The starting design was a 121-residue nanobody modelled against the UPF0102 protein DCR23_03195 from Clostridia, with its CDR3 lying across a helical face and the neighbouring strands. All structures and effects described here were predicted by computer, and none was measured. Residues are numbered sequentially along each chain rather than by an antibody scheme.

Target sequence: MDKAYIGAYGEFLTGRYLRDNGCEILDANYRCRLGEVDIIAADSKYIAFVEVKTRKKDSLIKASDAVDYNKRKRIIATAQFYLSKNPSSLQPRFDVAEVYLDGYRADKFNYIKNAYTAENF

Starting nanobody sequence: EVQLVESGGGLVQPGGSLRLSCAASGRTSRIYSMGWFRQAPGKGRELVASIYLRDGKTYYPDSVEGRFTISRDNAKRMVYLQMNSLRAEDTAVYYCAAALLPIFDDAVDYWGQGTQVTVSS

A model of the two together, with the target as the first chain:
């Protein structure tokens, strides 16, 4: 699989997971000057701002270990901007999808709800 | 909502070329990907090309063997499918599709009504 497709395929798989688990996809690849969010999804209680981390199955770097403080700040700022333009009564949540690919197949998929909070910034 | 209108279908000889167009209208700001599917009589709907509207990255399944090229004009909200070296087995109804996420299968959010392509001597 081409490097260009690895990330897109991870996002595709994450979207499938979210829809299979009762979420509506509200937006994807949302960008502003403050940063970007890979997927924005909602269920009856939460609006989730999802970071999709896609790795080869043999990677020594865990997907969750790659969301550093600065990236969290940019995602939170982007989410705040999104909510200022798209008001919602749902509780914001920041999630991480860890996707490990073996060629054209998902080797492992972990979805981590509430992986970090805005309160820590 | 989003409306997709295809055009450019018709009758063409084997070895010939045809260019399909898809115009998107309505609430298009959240459309991340567009693509073309085809459906021959008695068969399922098959992806032939997709494109990410933001950066122009493309995806082609092996079935079209490099004969088809998808392109975009974001200013006009248009996506095109250039089909070259057409064969009788390319005869199908071709559907424009749009989605909030990358397109790798028929899990898309919006469909056009289709345009007939017939390849015949």
């Amino acid at each position: 699989m081409d490097k260009a497709y690895i990330g897109a395929y991870g996002e595709f798989l994450t979207g499938r997971y979210l829809r299979d688990n009762g979420c509506e996809i509200l937006d994807a690849n949302y960008r502003c000057r403050l940063g970007e969010v890979d997927i924005i999804a909602a269920d009856s209680k939460y609006i989730a701002f999802v970071e999709v981390k896609t790795r080869k199955k043999d990677s020594l770097i865990k997907a969750s270990d790659a969301v550093d403080y600065n990236k969290r700040k940019r995602i939170i700022a982007t989410a705040q901007f999104y909510l200022s333009k798209n008001p919602s009564s749902l509780q914001p949540r920041f999630d991480v999808a860890e996707v490990y690919l073996d060629g054209y197949r998902a080797d492992k998929f972990n979805y981590i709800k509430n992986a970090y909070t805005a309160e820590n910034f | 909502e989003v409306q997709l209108v295809e055009s450019g279908g018709g009758l063409v000889q084997p070895g010939g070329s045809l260019r399909l167009s898809c115009a998107a209208s309505g609430r298009t700001s959240r459309i991340y990907s567009m693509g073309w599917f085809r459906q021959a009589p008695g068969k399922g709907r098959e992806l032939v090309a997709s494109i990410y509207l933001r950066d122009g990255k493309t995806y082609y399944p092996d079935s079209v063997e490099g004969r088809f090229t998808i392109s975009r004009d974001n200013a006009k909200r248009m996506v095109y499918l250039q089909m070259n070296s057409l064969r009788a087995e390319d005869t199908a109804v071709y559907y424009c599709a749009a989605a909030l996420l990358p397109i790798f299968d028929d899990a898309v959010d919006y469909w056009g009504q289709g345009t007939q392509v017939t390849v015949s001597s």

In CDR3, L100 and L101 met the target's I25, with L101 also reaching G15 and I39. The binder's P102 and F104 covered the target's helix around A8 and F12, while its D105 and D109 formed salt bridges with the target's R16 and R19. CDR1 lay by the target's L26 to N29, and CDR2 extended from its Y5 to R31. The mutations below were all in the binder, and the starting design served as the first running best.

The first mutant carried L101I in CDR3, and predicted affinity fell. Leucine had touched the target's G15, I25 and I39, whereas isoleucine kept only G15. Branching closer to the backbone probably cost it the reach into this hydrophobic patch, and a new salt bridge from the binder's D106 to the target's R16 did not compensate.

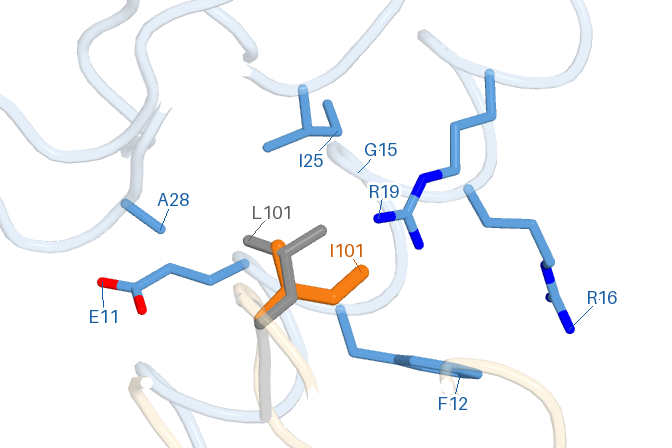
L101I near the target's G15 and I25, with the old side chain gray, the new one orange and target residues blue. In every panel, a dashed line is a polar contact in that particular model; the discussion ignores those that don't recur across predictions.

With P102V, also in CDR3, computed binding went down. Proline had rested against the target's A8 and E11, but valine met only A8, and the binder's F104 and D105 each lost a contact. Proline's compact, rigid ring may have helped to position this whole stretch of loop.

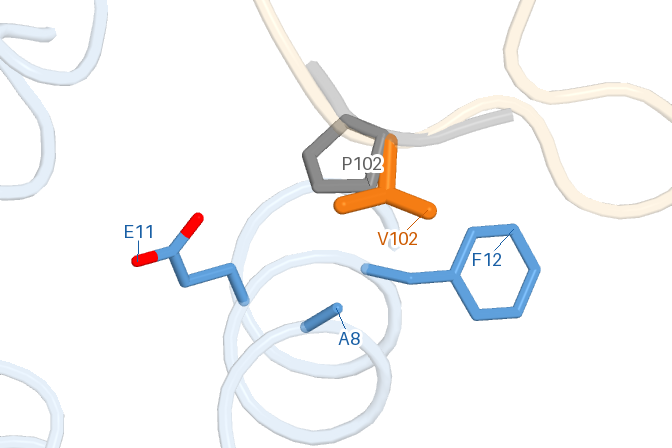
P102V beside the target's A8, E11 and F12.

Combining Y59W in CDR2 with D105L in CDR3 made predicted affinity fall steeply, and no reliable complex emerged. Tyrosine had leaned on the target's Y5, while aspartate had touched F12 and paired with R16. Either the larger ring or the missing charge could have been responsible.

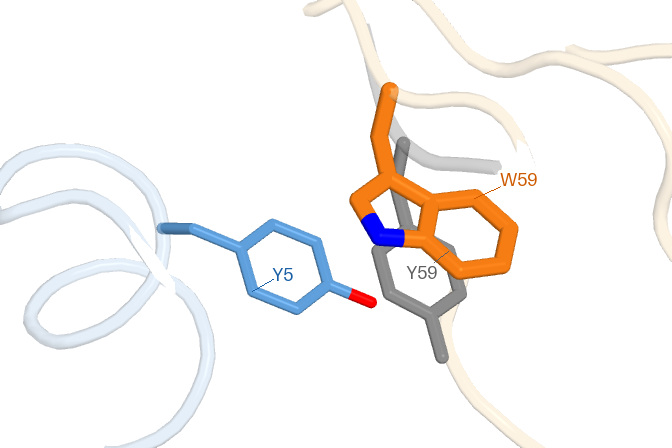
Y59W next to the target's Y5.

Computed binding went down sharply when D105L was paired with R30G in CDR1, and the nanobody's placement became uncertain. Arginine had hydrogen-bonded to the backbone of the target's L26 and lain against D27. This mutant therefore stripped charged side chains from two separate parts of the interface.

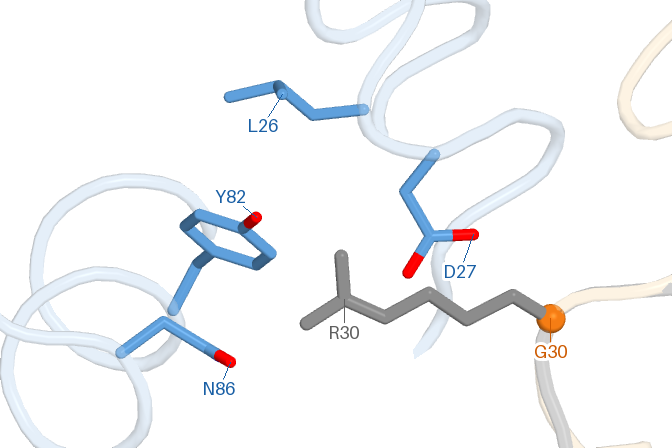
R30G near the target's L26 and D27, with the mutant laid onto the earlier design's pose.

L100I and D105L together, both in CDR3, caused predicted affinity to fall. Isoleucine only grazed the target's I25, D27 and A28, where leucine had sat against I25. The new L105 found no stable partner and could not replace the salt bridge to the target's R16. A complex was still modelled, suggesting that D105L alone did not account for the two preceding collapses.

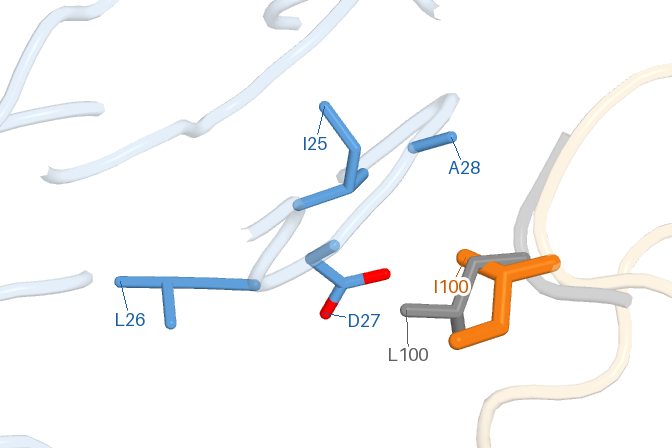
L100I alongside the target's I25 to A28.

R30G by itself sent computed binding far down, leaving no dependable binding mode. Glycine could supply neither arginine's hydrogen bond to the target's L26 nor a side chain to lie along the acidic D27. Position 30 thus appeared to anchor CDR1 to this strand.

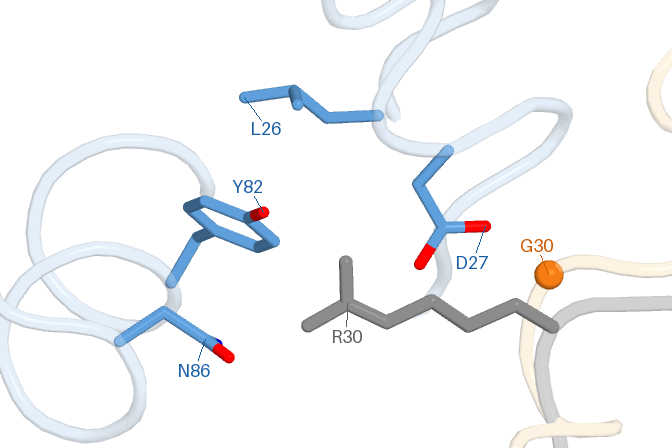
R30G with the target's L26, D27, Y82 and N86.

For Y32L in CDR1 plus Y52L in CDR2, predicted affinity rose, and this mutant became the running best. L32 kept tyrosine's contact with the target's N29, while L52 only brushed A8, which Y52 had met more fully. The smaller side chains may have let the loops settle better, although these contacts did not explain the gain, and neither mutation was tested alone.

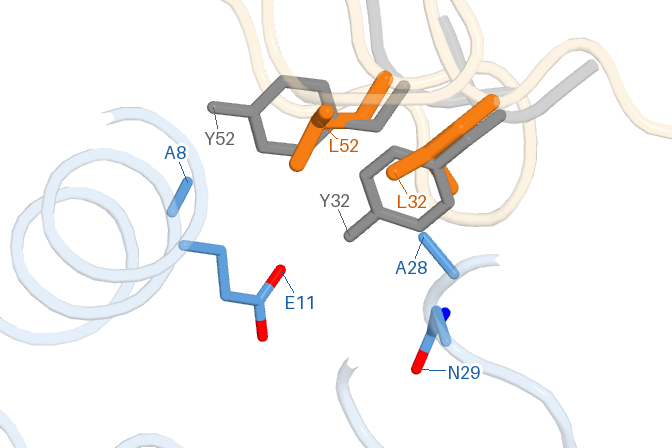
Y32L and Y52L with the target's A8, E11, A28 and N29.

On this new background, L101Q with F104K drove computed binding steeply down, and the complex could not be placed with confidence. Leucine had been touching the target's G15, I25, A28 and I39, and phenylalanine its Y5, A8, Y9 and F12. An amide and a positive charge were presumably poor substitutes on these largely nonpolar surfaces.

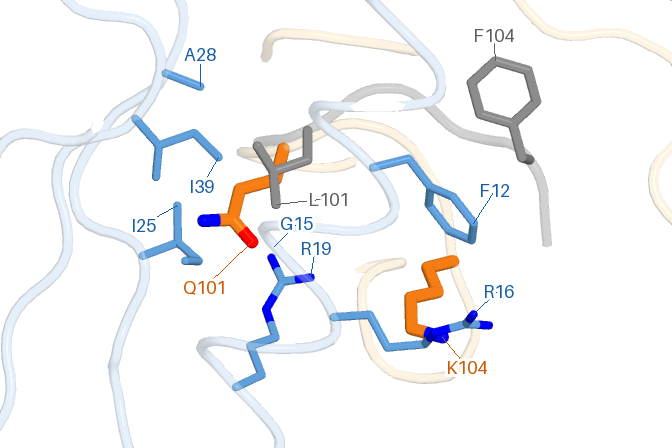
L101Q and F104K near the target's F12, G15, I25 and I39, with the mutant laid onto the earlier design's pose.

Predicted affinity fell a long way with P102L, which yielded no trustworthy arrangement. Like valine, leucine lacked the ring that had fitted against the target's A8 and E11. Its greater bulk may explain the heavier penalty, as there was probably little room beside the helix.

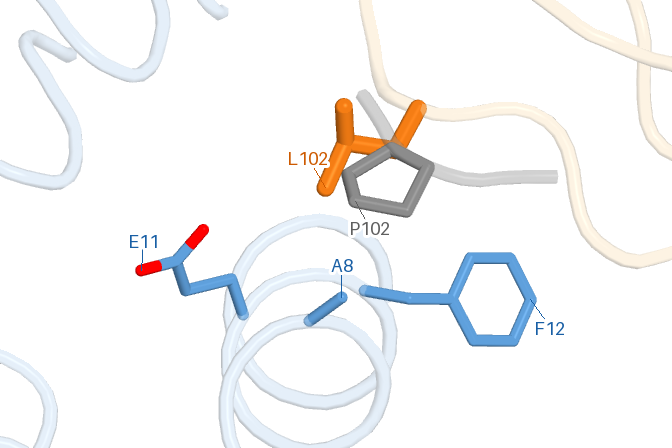
P102L by the target's A8, E11 and F12.

The next mutant joined R30N to L101W, and computed binding went down heavily, without a well-defined complex. Asparagine may have been too short to reproduce arginine's bond to the target's L26, and tryptophan too large for leucine's place among G15, I25 and I39. Their effects could not be separated.

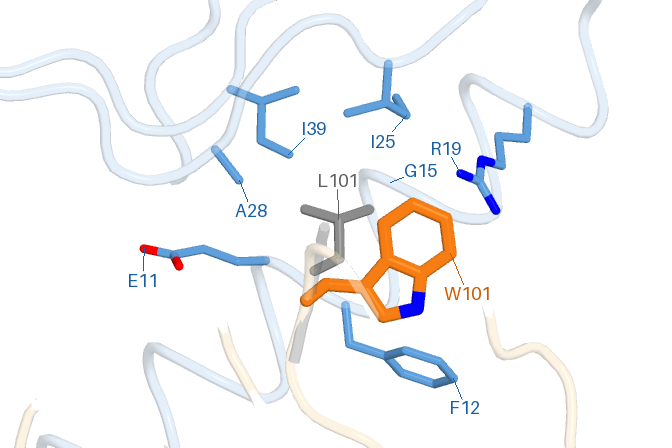
L101W among target residues including G15, I25 and I39.

Replacing two arginines, through R30W and the CDR2 mutation R54Q, brought a large fall in predicted affinity and an unresolved binding mode. In the running best, both had hydrogen-bonded to the target's backbone, R30 at L26 and R54 at N29. Given the glycine result, the change at position 30 might have been sufficient.

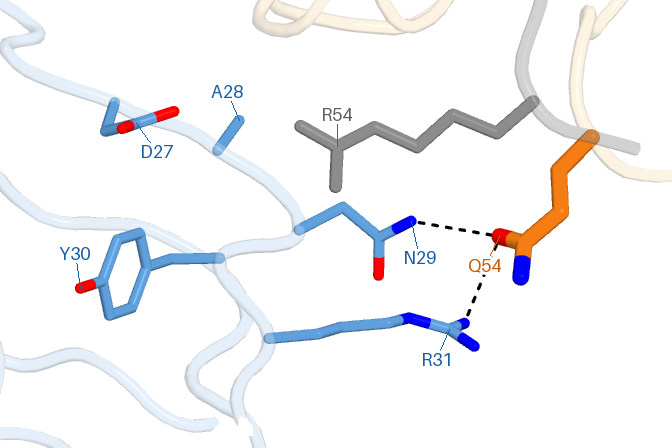
R54Q beside the target's D27 to R31.

Under R54F and F104M, computed binding went far down, and the model offered no reliable placement. Phenylalanine's side chain could not make the hydrogen bond from position 54 to the target's N29. Methionine remained hydrophobic, but lacked the flat ring that had nestled among the target's Y5, Y9 and F12.

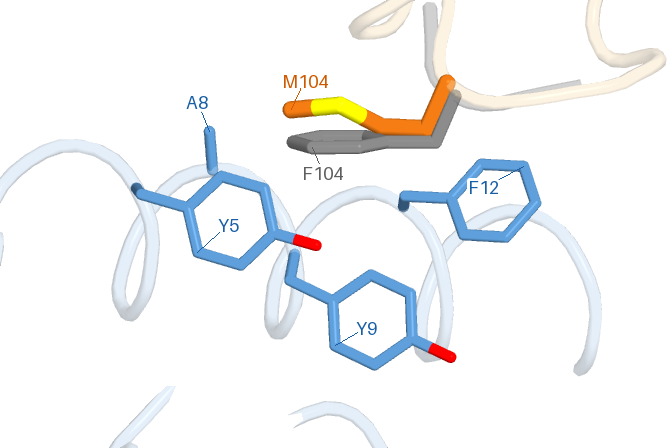
F104M with the target's Y5, A8, Y9 and F12.

L32N was then combined with L100I, and predicted affinity rose, making this the running best. Asparagine exchanged leucine's contact with the target's N29 for a hydrogen bond to the backbone of A28. Isoleucine settled against the target's D27 and A28, where leucine had only skimmed I25 and A28, and the binder's D106 gained contacts with the target's F12 and R16. Since L100I had earlier appeared in a weaker-ranked mutant, the benefit could not be assigned to it alone.

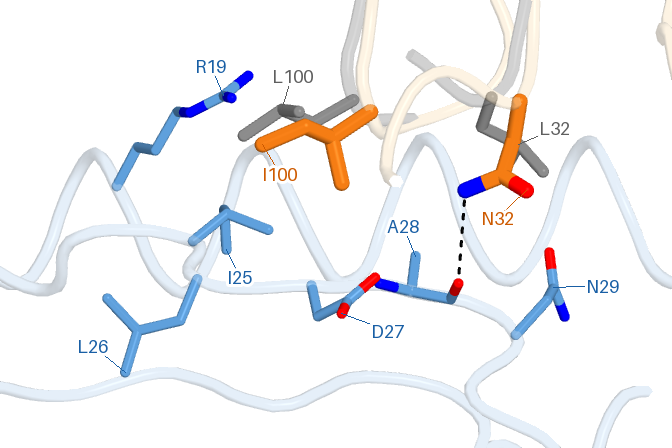
L32N and L100I along the target's I25 to N29.

With L101M and F104T, computed binding went down sharply. Methionine retained the target's G15 and I39 but traded I25 for E11. Threonine kept the target's Y5 and Y9 while losing A8, F12 and Y104, and the binder's backbone hydrogen bond to Y5 passed from Y59 to I103. Both hydrophobic anchors seemed to fit less completely.

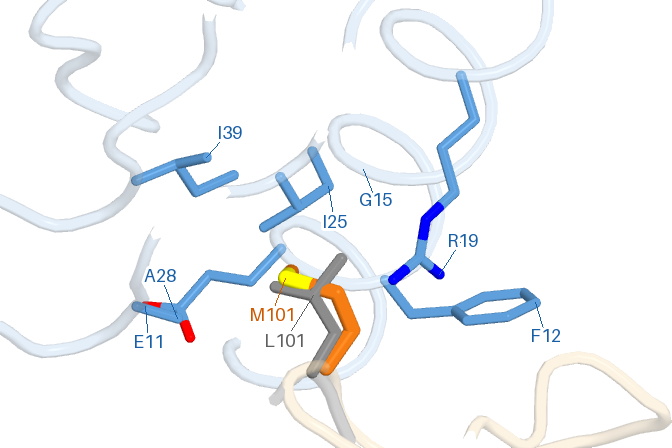
L101M near the target's E11, G15, I25 and I39.

R30H together with I100F left predicted affinity essentially unchanged, and neither was carried forward. Histidine stayed against the target's D27 and hydrogen-bonded to it instead of L26, suggesting that another polar side chain could serve here. Phenylalanine met the target's I25 rather than D27 and A28. Other contacts, including the salt bridge from the binder's D105 to the target's R16, disappeared without a net penalty.

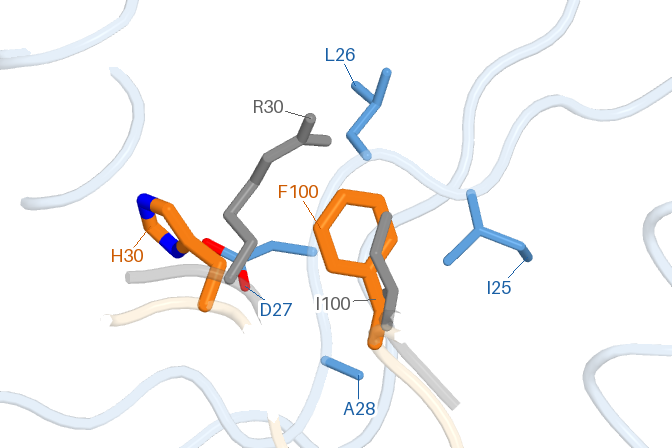
R30H and I100F by the target's I25 to A28.

Introducing I100V and P102R made computed binding go down steeply, with no credible complex. Valine shortened the side chain that had met the target's D27 and A28, while arginine put a long, charged chain in proline's place by A8 and E11. The earlier single mutants made position 102 the likelier cause.

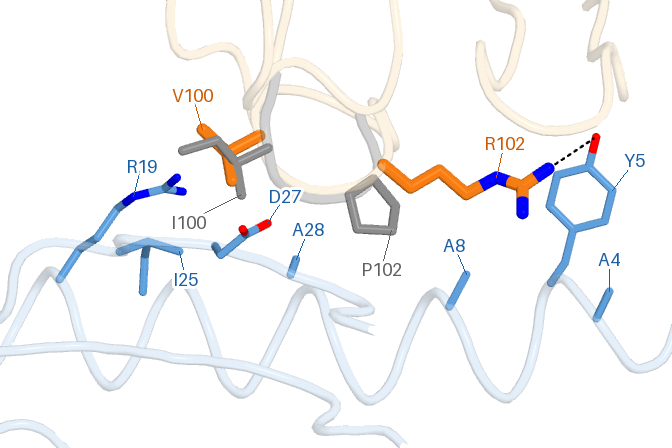
I100V and P102R with target residues including A8, D27 and A28.

For L52I with L101G, predicted affinity fell greatly and the nanobody's position was left in doubt. L52 had made only glancing contact with the target's A8, whereas L101 had lain against G15, I25 and I39. Removing that side chain probably mattered more, although it was not tested separately.

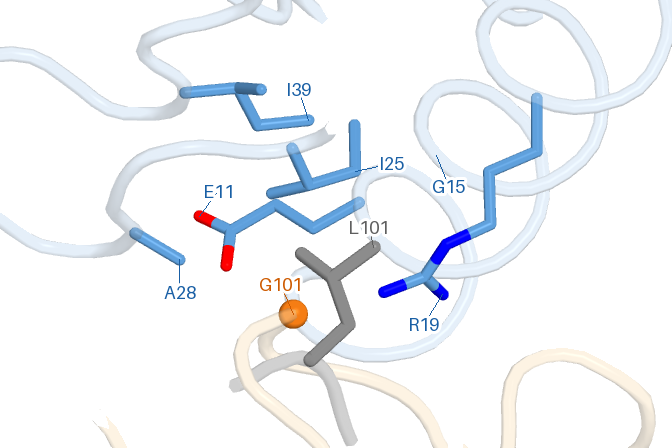
L101G near the target's G15, I25 and I39.

With A99G in CDR3, computed binding went up, and the mutant became the running best. Neither alanine nor glycine touched the target consistently, and the binder's R54, Y59 and D106 each lost a contact, so the contacts did not explain the gain. Glycine's backbone freedom may have eased the positioning of the adjoining loop.

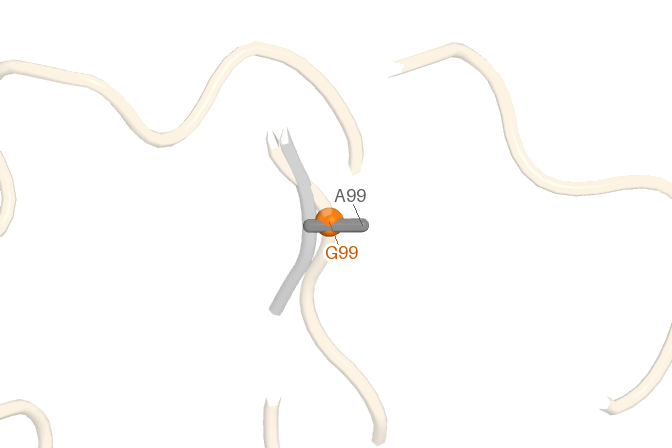
A99G, with no target residue close enough to be drawn.

This mutant was the best overall, differing from the start by Y32N, Y52L, A99G and L100I. Its interface was modelled confidently, and its predicted affinity was far higher than that of the starting design.

Final nanobody sequence: EVQLVESGGGLVQPGGSLRLSCAASGRTSRINSMGWFRQAPGKGRELVASILLRDGKTYYPDSVEGRFTISRDNAKRMVYLQMNSLRAEDTAVYYCAAGILPIFDDAVDYWGQGTQVTVSS

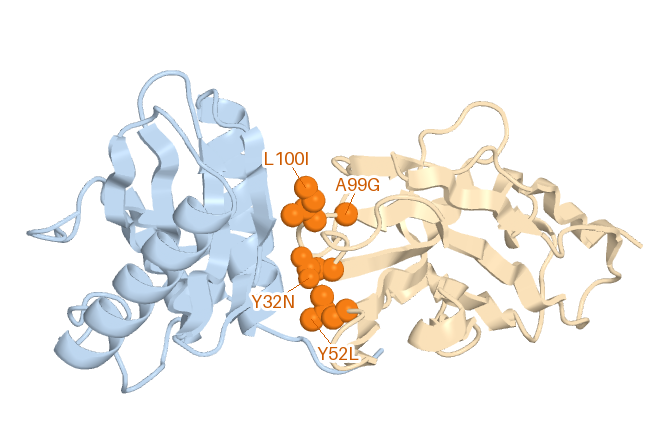
The whole final complex, with the target pale blue, the binder pale orange and side chains that differ from the start shown as orange spheres.

Overall, the predictions favored a hydrophobic CDR3 core: leucine at 101 against the target's G15, I25 and I39, proline at 102 against A8 and E11, and phenylalanine at 104 among A8, Y9 and F12. Along the target's L26 to A28, they favored hydrogen-bonding side chains in CDR1, with arginine or possibly histidine at 30 and asparagine at 32. The binder's I100, L52 and flexible G99 completed the preferred combination. Its D109 retained the salt bridge to the target's R19, although that position was never varied.

The clearest changes to avoid were removing the side chain at binder position 30, replacing P102, and exchanging L101 even for its isomer. Mutants that replaced F104 or D105 also had lower predicted affinity, but each carried a second mutation, so the case for keeping those residues was less direct.